Engineer: The target is a glutaredoxin-like protein from Glomeromycetes. Its site combines neighboring strands, their adjoining loops and one face of a helix.

Target sequence: MSTPSMRRILLTLFTSKSCSLCVDAKNVIGHIPFDFEQKDVKAPENLNWFEMYKYDIPVLHLNDQFILKHRIEQDELEKILRKFKETGIVDQKK

Starting antibody Fv: VH: QVQLQQSGAELVKPGASVKLSCTPSGFTFDIPFLQWVKQRPEQGLEWIGRINLRSGNTKYDPKFQGKATITADTSSNTAYLQLSSLTSEDTAVYYCASFIFDIDTLERYSYWGQGTTVTVSS VL: DIEMTQSPSSLGVSVGEKVTMSCKSSQNLFYKFLNINNLAWYQQKPGQSPKLLIYWASTRASGVPDRFTGTGSGTDFTLTISSVKAEDLAVYYCQQYFFNRLTFGAGTKLELK

Predicted starting complex, target first:
Amino acid sequence: MSTPSMRRILLTLFTSKSCSLCVDAKNVIGHIPFDFEQKDVKAPENLNWFEMYKYDIPVLHLNDQFILKHRIEQDELEKILRKFKETGIVDQKK
Amino acid sequence: QVQLQQSGAELVKPGASVKLSCTPSGFTFDIPFLQWVKQRPEQGLEWIGRINLRSGNTKYDPKFQGKATITADTSSNTAYLQLSSLTSEDTAVYYCASFIFDIDTLERYSYWGQGTTVTVSS
Amino acid sequence: DIEMTQSPSSLGVSVGEKVTMSCKSSQNLFYKFLNINNLAWYQQKPGQSPKLLIYWASTRASGVPDRFTGTGSGTDFTLTISSVKAEDLAVYYCQQYFFNRLTFGAGTKLELK
Repeated sequence: MSTPSMRRILLTLFTSKSCSLCVDAKNVIGHIPFDFEQKDVKAPENLNWFEMYKYDIPVLHLNDQFILKHRIEQDELEKILRKFKETGIVDQKK
Repeated sequence: QVQLQQSGAELVKPGASVKLSCTPSGFTFDIPFLQWVKQRPEQGLEWIGRINLRSGNTKYDPKFQGKATITADTSSNTAYLQLSSLTSEDTAVYYCASFIFDIDTLERYSYWGQGTTVTVSS
Repeated sequence: DIEMTQSPSSLGVSVGEKVTMSCKSSQNLFYKFLNINNLAWYQQKPGQSPKLLIYWASTRASGVPDRFTGTGSGTDFTLTISSVKAEDLAVYYCQQYFFNRLTFGAGTKLELK
């Protein structure tokens, strides 16, 4: 008897205040029914993320893996989510 | 088998603080978020906030900013809710909960602790 | 933020009657990518934790009797109990999990006469 696996989605958006591309990214992500968190890269606890992503913000991770940056487009996000749903593989293009 | 186990009832005085705990047990998968919900006597459910148990990332309802502090201990996989500057309006049952979504089946699961009663009296 | 409005606030019914209650969302809860409405119904009996009854507006959770039916889409949702039983005495809450935030309706209290 096999143990059921449960594959879940966590999206993490790396943002900063006063970031118009970050607002656009939130609109693309929309009203998701799965887990979502934001990390302000300028918060003291996130300085490592600021150093890593300062030229790429906003950055989006799926299950702690980088997937998209900067101008986050709906069609690209949906392709990544669909591939993950169908295969379990996070498509880390770029 | 799957449970969210909460700490016991608290009787506290106005102005004090209290710290409640919630520990998942029996889960065969990671619980990414643990939610805290308040219910005053004969009132509805109010979301307080949640924590990512792995990262410590939190989000609060603005109504509870400054009142509630949610933390976690990753070594014990336990979430905590601290309530400060207690008043009679804080008298309530406090639930922890987790809402799980399985992307493969599109099934949703809801797990709730038994609730912890906090009574603030002078 | 999303407001969830439930009506009526309470209902008095007899065993065997059909019951209908409403939940309205200030925002559209349809998520097109997955073709679901992100709305749940919970039952809370006196002294107990809430129990998931319906998710995605119309899918019954495991173990929930088929007398419970959820319908609706977008902003307007309905929970129907086709033939009320005594054990259905509870408060019913609609709930959404939207953009990392939970919102509950104020509840509909079902009272048996």

Analyst: Binding effects here are computational judgments of a predicted interface, so neither structures nor outcomes are measured. H: and L: mark the antibody's heavy and light chains, unprefixed residues are the target's, and numbering is sequential along each chain.

Initially, the heavy chain meets Met6 through Leu10, Phe34, Asp35, Glu37, Gln38 and Lys85. The light chain surrounds the Pro33 loop and reaches the helix carrying Glu78, Leu81 and Arg82.

Engineer: What does the first trial, H:F29I + H:S55I + H:F101Y + L:F98Y, do?

Analyst: Predicted affinity is far lower. Beforehand, H:Phe29 rests on Met6, H:Phe101 on Phe34 and L:Phe98 on His31, while H:Ser55 grazes Glu37 and Lys39. Two rings gain hydroxyls that may be costly to bury, but the variant cannot be placed reliably, so the cause is unclear.

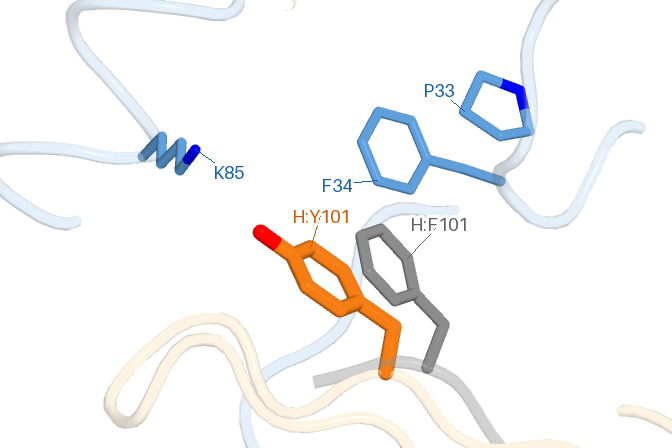
H:F101Y near Pro33, Phe34 and Lys85, with the old side chain gray, the new one orange and target residues blue. Dashes in these pictures mark polar contacts in a single prediction; the discussion ignores those that don't recur across predictions.

Engineer: And H:D30A + H:I31S + L:L34R + L:Y97D?

Analyst: The modelled interface deteriorates sharply, leaving no dependable pose. Originally, H:Asp30 and H:Ile31 lie by Arg8, L:Leu34 contacts Lys85, and L:Tyr97 hydrogen-bonds to Asp35. Arginine near Lys85 and aspartate near Asp35 could both introduce charge repulsion.

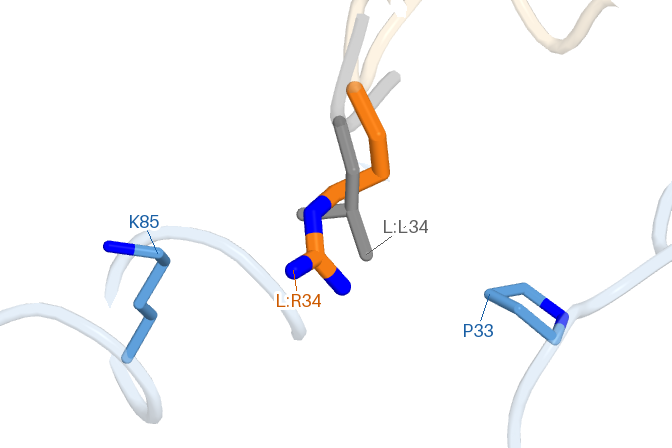
L:L34R overlaid on the earlier pose, near Pro33 and Lys85.

Engineer: How about H:F29L + H:D30G + L:Y31H + L:F33S?

Analyst: This is predicted to be very harmful. L:Tyr31 ordinarily covers Ile32, Pro33 and Phe34, and L:Phe33 lies against the helix. Smaller, more polar replacements may sacrifice that packing, while the heavy-chain mutations alter residues contacting Met6 and Arg8. The new arrangement is uncertain.

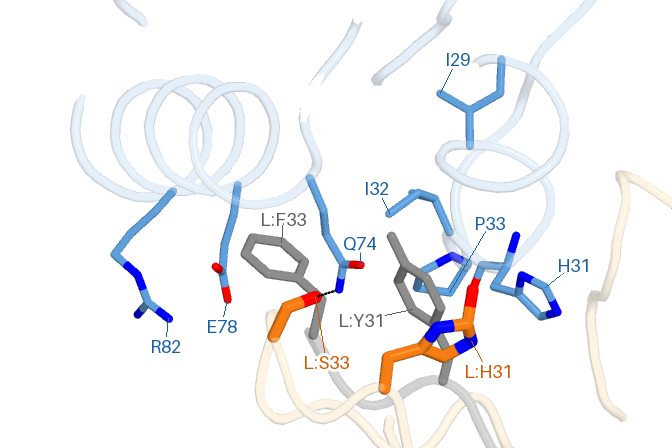
L:Y31H + L:F33S near Ile32, Pro33, Glu78 and Arg82.

Engineer: What happens with L:F33K + L:I36Y?

Analyst: The pair is predicted to destabilize the complex greatly, and no clear pose emerges. Lysine replaces a ring touching Glu78, Leu81 and Arg82, and may suit the nonpolar parts of those side chains poorly. Tyrosine adds bulk where L:Ile36 meets Pro33.

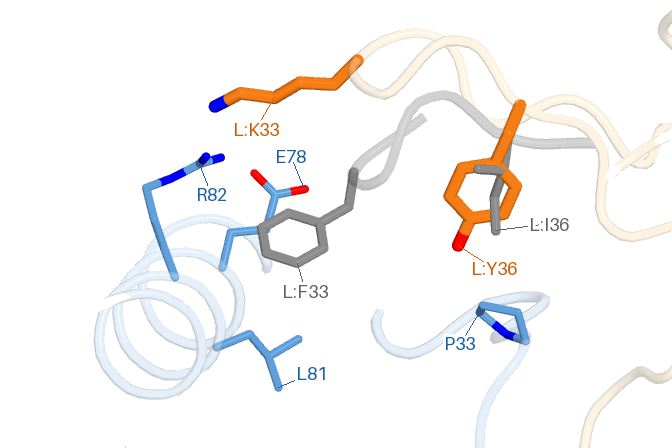
L:F33K + L:I36Y overlaid on the earlier pose, near Pro33, Glu78, Leu81 and Arg82.

Engineer: And H:I31D + H:F33E?

Analyst: Predicted affinity drops steeply, with no trustworthy placement. H:Ile31 only brushes Arg8, but H:Phe33 covers Leu10 and Asp35. Glutamate there would trade hydrophobic cover for a negative charge beside an acidic strand, a plausible penalty.

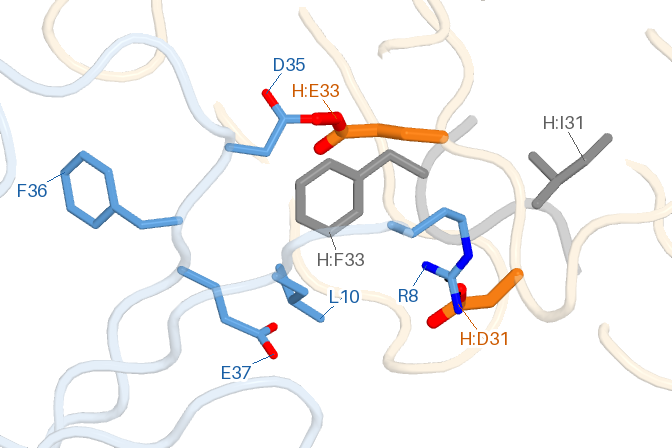
H:I31D + H:F33E near Arg8, Leu10, Asp35 and Glu37.

Engineer: What about H:F33Y + H:F101L + L:N38I + L:N100S?

Analyst: The modelled interface deteriorates badly. The original residues all meet the stretch from Pro33 to Phe36, with L:Asn100 hydrogen-bonding to the Phe36 backbone. Serine might be too short for that bond, though the pose is too uncertain to tell.

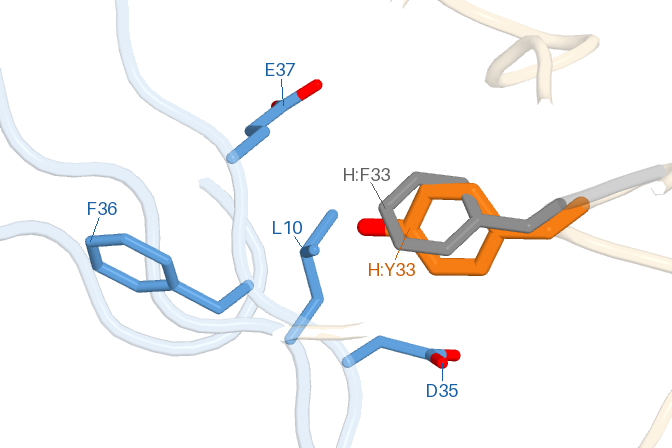
H:F33Y overlaid on the earlier pose, near Leu10, Asp35, Phe36 and Glu37.

Engineer: How does H:D102E + L:F33V fare?

Analyst: Its predicted affinity is much lower. H:Glu102 exchanges the aspartate's contact with Met6 for a hydrogen bond to the Arg7 backbone. L:Val33 keeps Glu78 and Leu81 but no longer reaches Arg82, and H:Asn57 loses its bond to the Gln38 backbone. Reduced coverage of the helix may contribute.

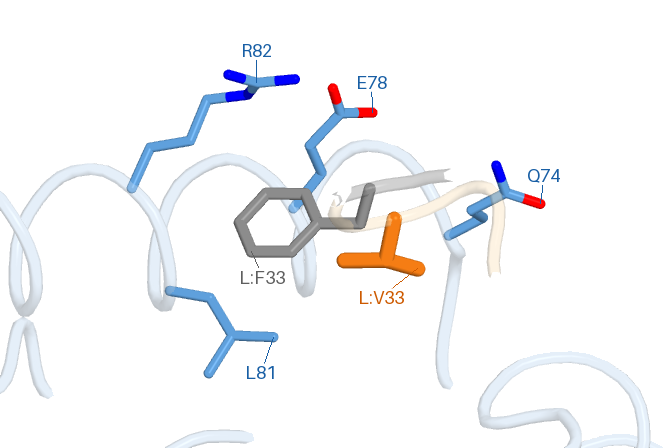
L:F33V near Gln74, Glu78, Leu81 and Arg82.

Engineer: And the trial with H:F101Y + H:D104W + L:Y31L + L:W56Y?

Analyst: It is predicted to destabilize the complex severely. H:Tyr101 still meets Phe34, but H:Trp104 leans on Arg7 without the aspartate's salt bridge. L:Leu31 retains only Pro33, which L:Tyr56 and L:Ile36 no longer hold. New contacts elsewhere apparently fail to offset the lost charge pair and loop packing.

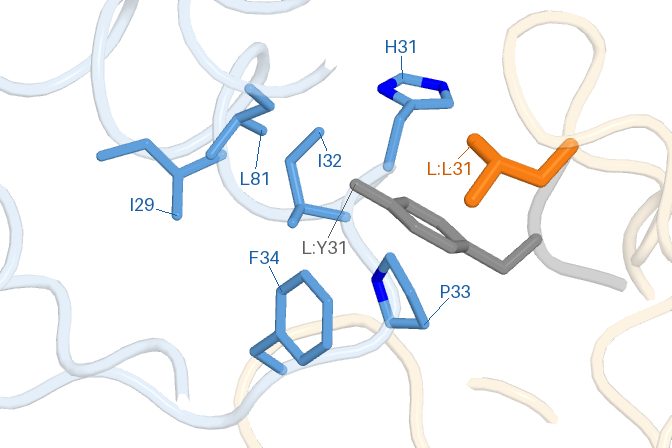
L:Y31L near Ile32, Pro33 and Phe34.

Engineer: What comes of H:N52H + H:S55Y?

Analyst: Predicted affinity is far lower. H:Asn52 originally hydrogen-bonds to Glu37, with little H:Ser55 close by. Two rings could crowd this polar patch, but there is no reliable pose to confirm it.

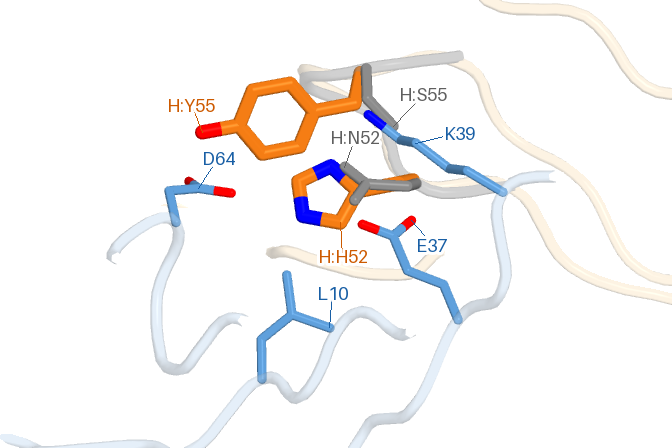
H:N52H + H:S55Y overlaid on the earlier pose, near Leu10, Glu37, Lys39 and Asp64.

Engineer: And H:F29K + H:I31V + H:I103L + L:Y31G?

Analyst: Predicted affinity is about unchanged, so the starting design remains the best design so far. H:Lys29 still touches Met6, and H:Val31 makes no lasting contact. H:Leu103 adds Phe34 and Phe84 but loses the backbone bond with Arg7. L:Gly31 gives up the tyrosine's loop packing, while L:Phe33 gains Phe34. Gains and losses may cancel.

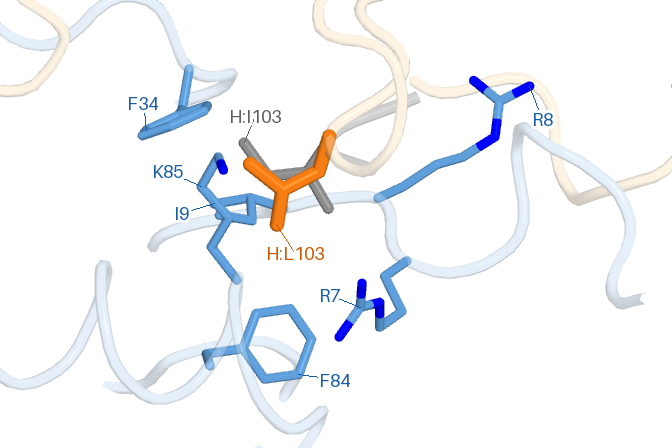
H:I103L near Arg7, Ile9, Phe34, Phe84 and Lys85.

Engineer: What about H:P32K + L:Y31M + L:I36S + L:N100Y?

Analyst: This set is predicted to be highly harmful, and its placement is unresolved. It replaces a rigid proline near Arg8 and Asp35, two residues touching Pro33, and the asparagine bonded to Phe36. Either loop shape or lost contacts could be responsible.

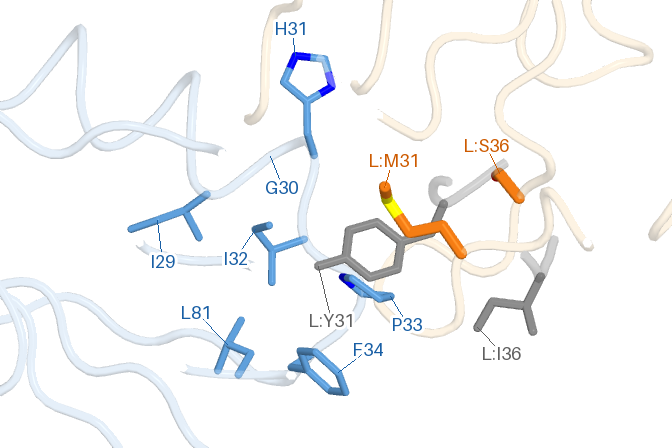
L:Y31M + L:I36S near Ile32, Pro33 and Phe34.

Engineer: How about H:N57Y + L:Y31M?

Analyst: The modelled interface deteriorates greatly. H:Tyr57 lies against Glu37 and Gln38 but lacks the asparagine's hydrogen bond to the Gln38 backbone. L:Met31 keeps Ile32 and Pro33 while losing Phe34. A compact amide may suit the strand's backbone better than a ring does, although neither mutation is isolated.

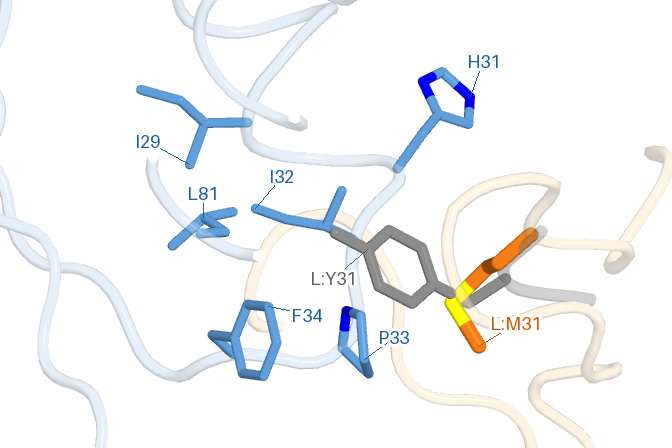
L:Y31M near Ile32, Pro33 and Phe34.

Engineer: What happens with H:F101L + L:Y31A?

Analyst: Predicted affinity is higher, making this the best design so far, and both mutations carry forward. H:Leu101 keeps the contact with Phe34, whereas L:Ala31 touches only Pro33. H:Pro32 gains Asp35. H:Ile103 gains Phe84 and a backbone hydrogen bond to Lys85, giving up its Arg7 bond and its packing against Lys85. Smaller side chains may let the loops settle differently, but the contacts offer no clear explanation.

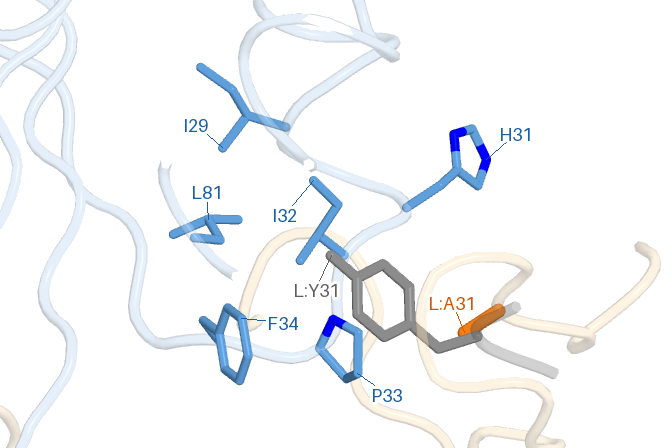
L:Y31A near Ile32, Pro33 and Phe34.

Engineer: From there, what does H:D30K + L:F33Y do?

Analyst: It is predicted to destabilize the complex strongly, leaving no credible pose. H:Asp30 skims Arg8, which could repel a lysine. L:Phe33 now touches Phe34 as well as the helix, a setting that may not accommodate an added hydroxyl.

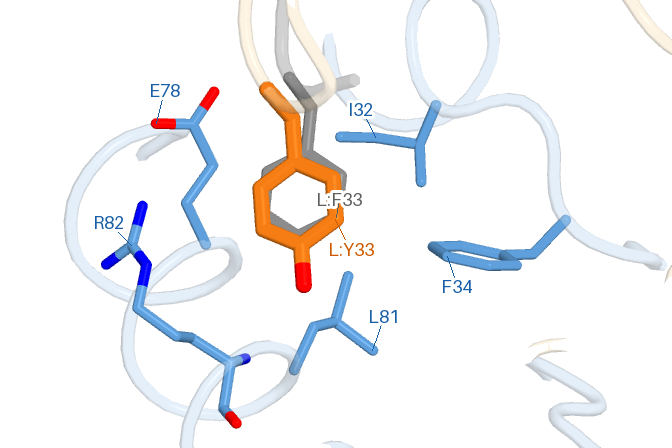
L:F33Y near Phe34, Glu78, Leu81 and Arg82.

Engineer: And H:L101F + H:D102Y + L:A31F + L:Y97T?

Analyst: The modelled interface improves, and all four mutations enter the best design so far. Restored H:Phe101 reaches Pro33 as well as Phe34. H:Tyr102 adds Arg8 to the aspartate's Met6 contact, and L:Phe31 spreads from Pro33 onto Ile32 and Phe34. L:Thr97 merely brushes Pro33, replacing a tyrosine that by now has no stable contact. Elsewhere, H:Asn57 gains a hydrogen bond to Glu37.

Flat rings generally pair well with proline, methionine and arginine, which may explain the gain, though no single mutation can take the credit.

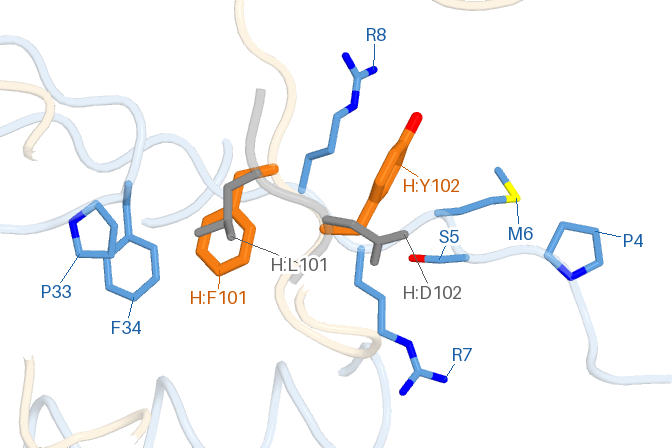
H:L101F + H:D102Y near Met6, Arg8, Pro33 and Phe34.

Engineer: What about H:N57T + H:I103V + L:L34W + L:F99D?

Analyst: The combination is predicted to be harmful and is not kept. H:Thr57 loses the hydrogen bonds to Glu37 and Gln38. L:Asp99 loses the backbone bond with Ile32 and the packing along Phe34, Asp35 and Phe36. H:Val103 preserves the isoleucine's contacts, and L:Trp34 gains Leu81 and a bond to Glu78, but L:Phe33 leaves Leu81 and Arg82. The losses seem to outweigh the gains.

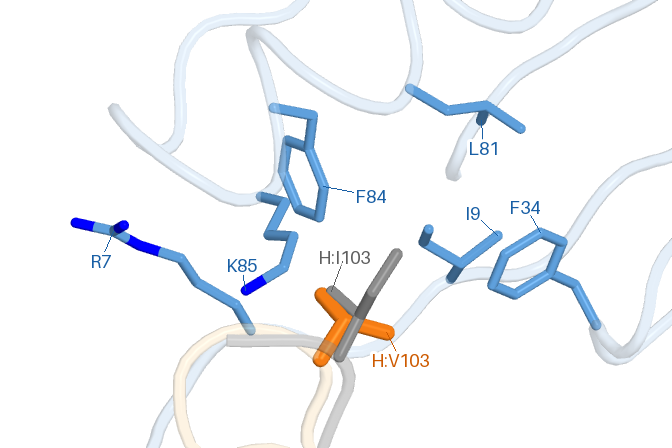
H:I103V near Arg7, Ile9, Phe34, Phe84 and Lys85.

Engineer: How does L:T97E + L:F99I fare?

Analyst: Predicted affinity is lower, so neither carries forward. L:Glu97 gains a backbone hydrogen bond to His31. L:Ile99 bonds with the backbone of Gly30 instead of Ile32, and touches Lys26 and Phe36 while leaving Phe34 and Asp35. H:Asn57 also loses its Glu37 bond. This shifted fit may be less favorable.

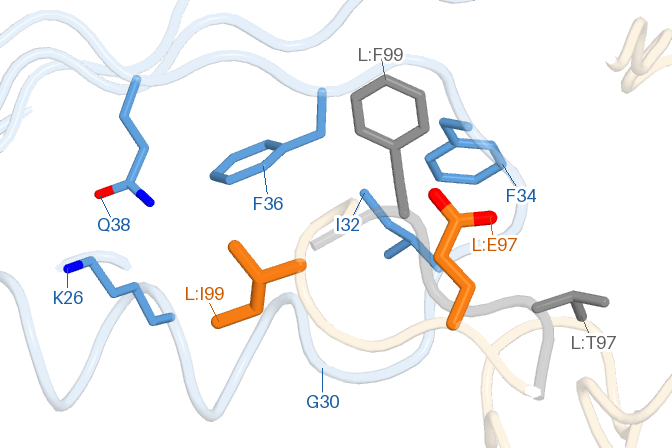
L:T97E + L:F99I near Lys26, Gly30, Ile32 and Phe36, with the old binder overlaid on the new pose.

Engineer: And H:R50Y + L:F31L?

Analyst: The modelled interface deteriorates. H:Tyr50, like the arginine, hardly reaches Phe36. L:Leu31 keeps Pro33 but loses Ile32 and Phe34, and L:Phe99 loses its bond with Ile32. Those losses may matter here, although the earlier glycine and alanine variants suggest a ring at L:31 is not always needed.

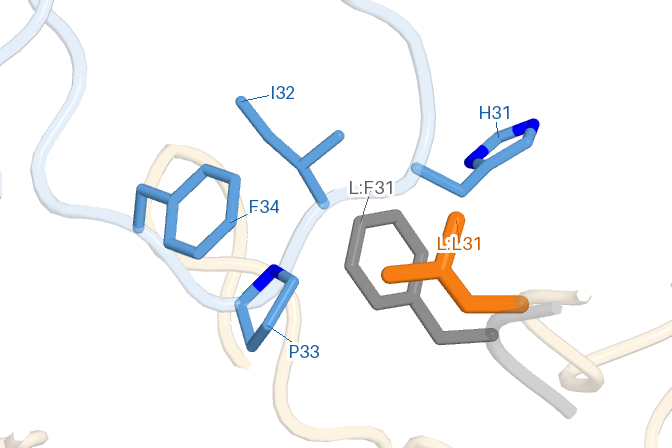
L:F31L near His31, Ile32, Pro33 and Phe34.

Engineer: Which design is best overall?

Analyst: It is the one whose net mutations are H:D102Y + L:Y31F + L:Y97T. Its predicted affinity is far higher than the starting design's, and its interface is modelled with confidence.

Final sequences: VH: QVQLQQSGAELVKPGASVKLSCTPSGFTFDIPFLQWVKQRPEQGLEWIGRINLRSGNTKYDPKFQGKATITADTSSNTAYLQLSSLTSEDTAVYYCASFIFYIDTLERYSYWGQGTTVTVSS VL: DIEMTQSPSSLGVSVGEKVTMSCKSSQNLFFKFLNINNLAWYQQKPGQSPKLLIYWASTRASGVPDRFTGTGSGTDFTLTISSVKAEDLAVYYCQQTFFNRLTFGAGTKLELK

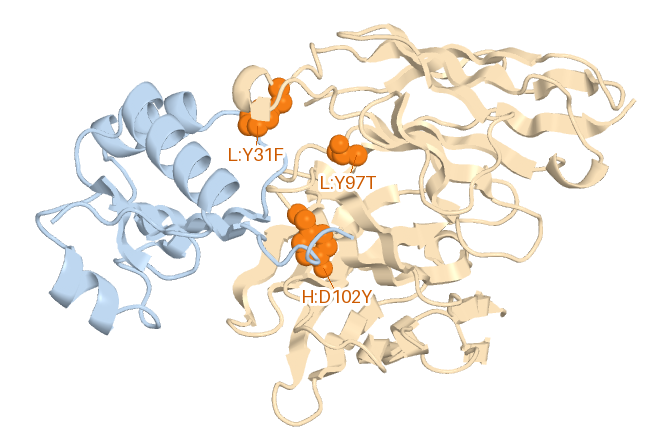
The final complex, with the target pale blue, the binder pale orange and side chains that differ from the start as orange spheres.

Engineer: What does this target want from a binder?

Analyst: The predictions favor hydrophobic packing around Pro33 and Phe34, flanked by polar contacts. Every trial combines mutations, so preferences at single positions are inferences.

In the favored design, H:Phe101, L:Phe31 and L:Phe99 surround that loop, though smaller residues can serve at H:101 and L:31 in some combinations. Aromatic H:Tyr102 covers Met6 and Arg8, and an aliphatic side chain at H:103 reaches Ile9, Phe34 and Phe84. Phenylalanine is favored at L:33 against the helix and at H:33 over Leu10, since every variant replacing either has far lower predicted affinity, even with tyrosine.

On the flanks, the predictions favor the compact amides of H:Asn52 and H:Asn57 at Glu37 and Gln38, and acidic H:Asp104 beside Ser5 and Arg7. They argue against bulky rings at those polar positions, against new acids near Asp35, and against putting a positive charge beside Lys85.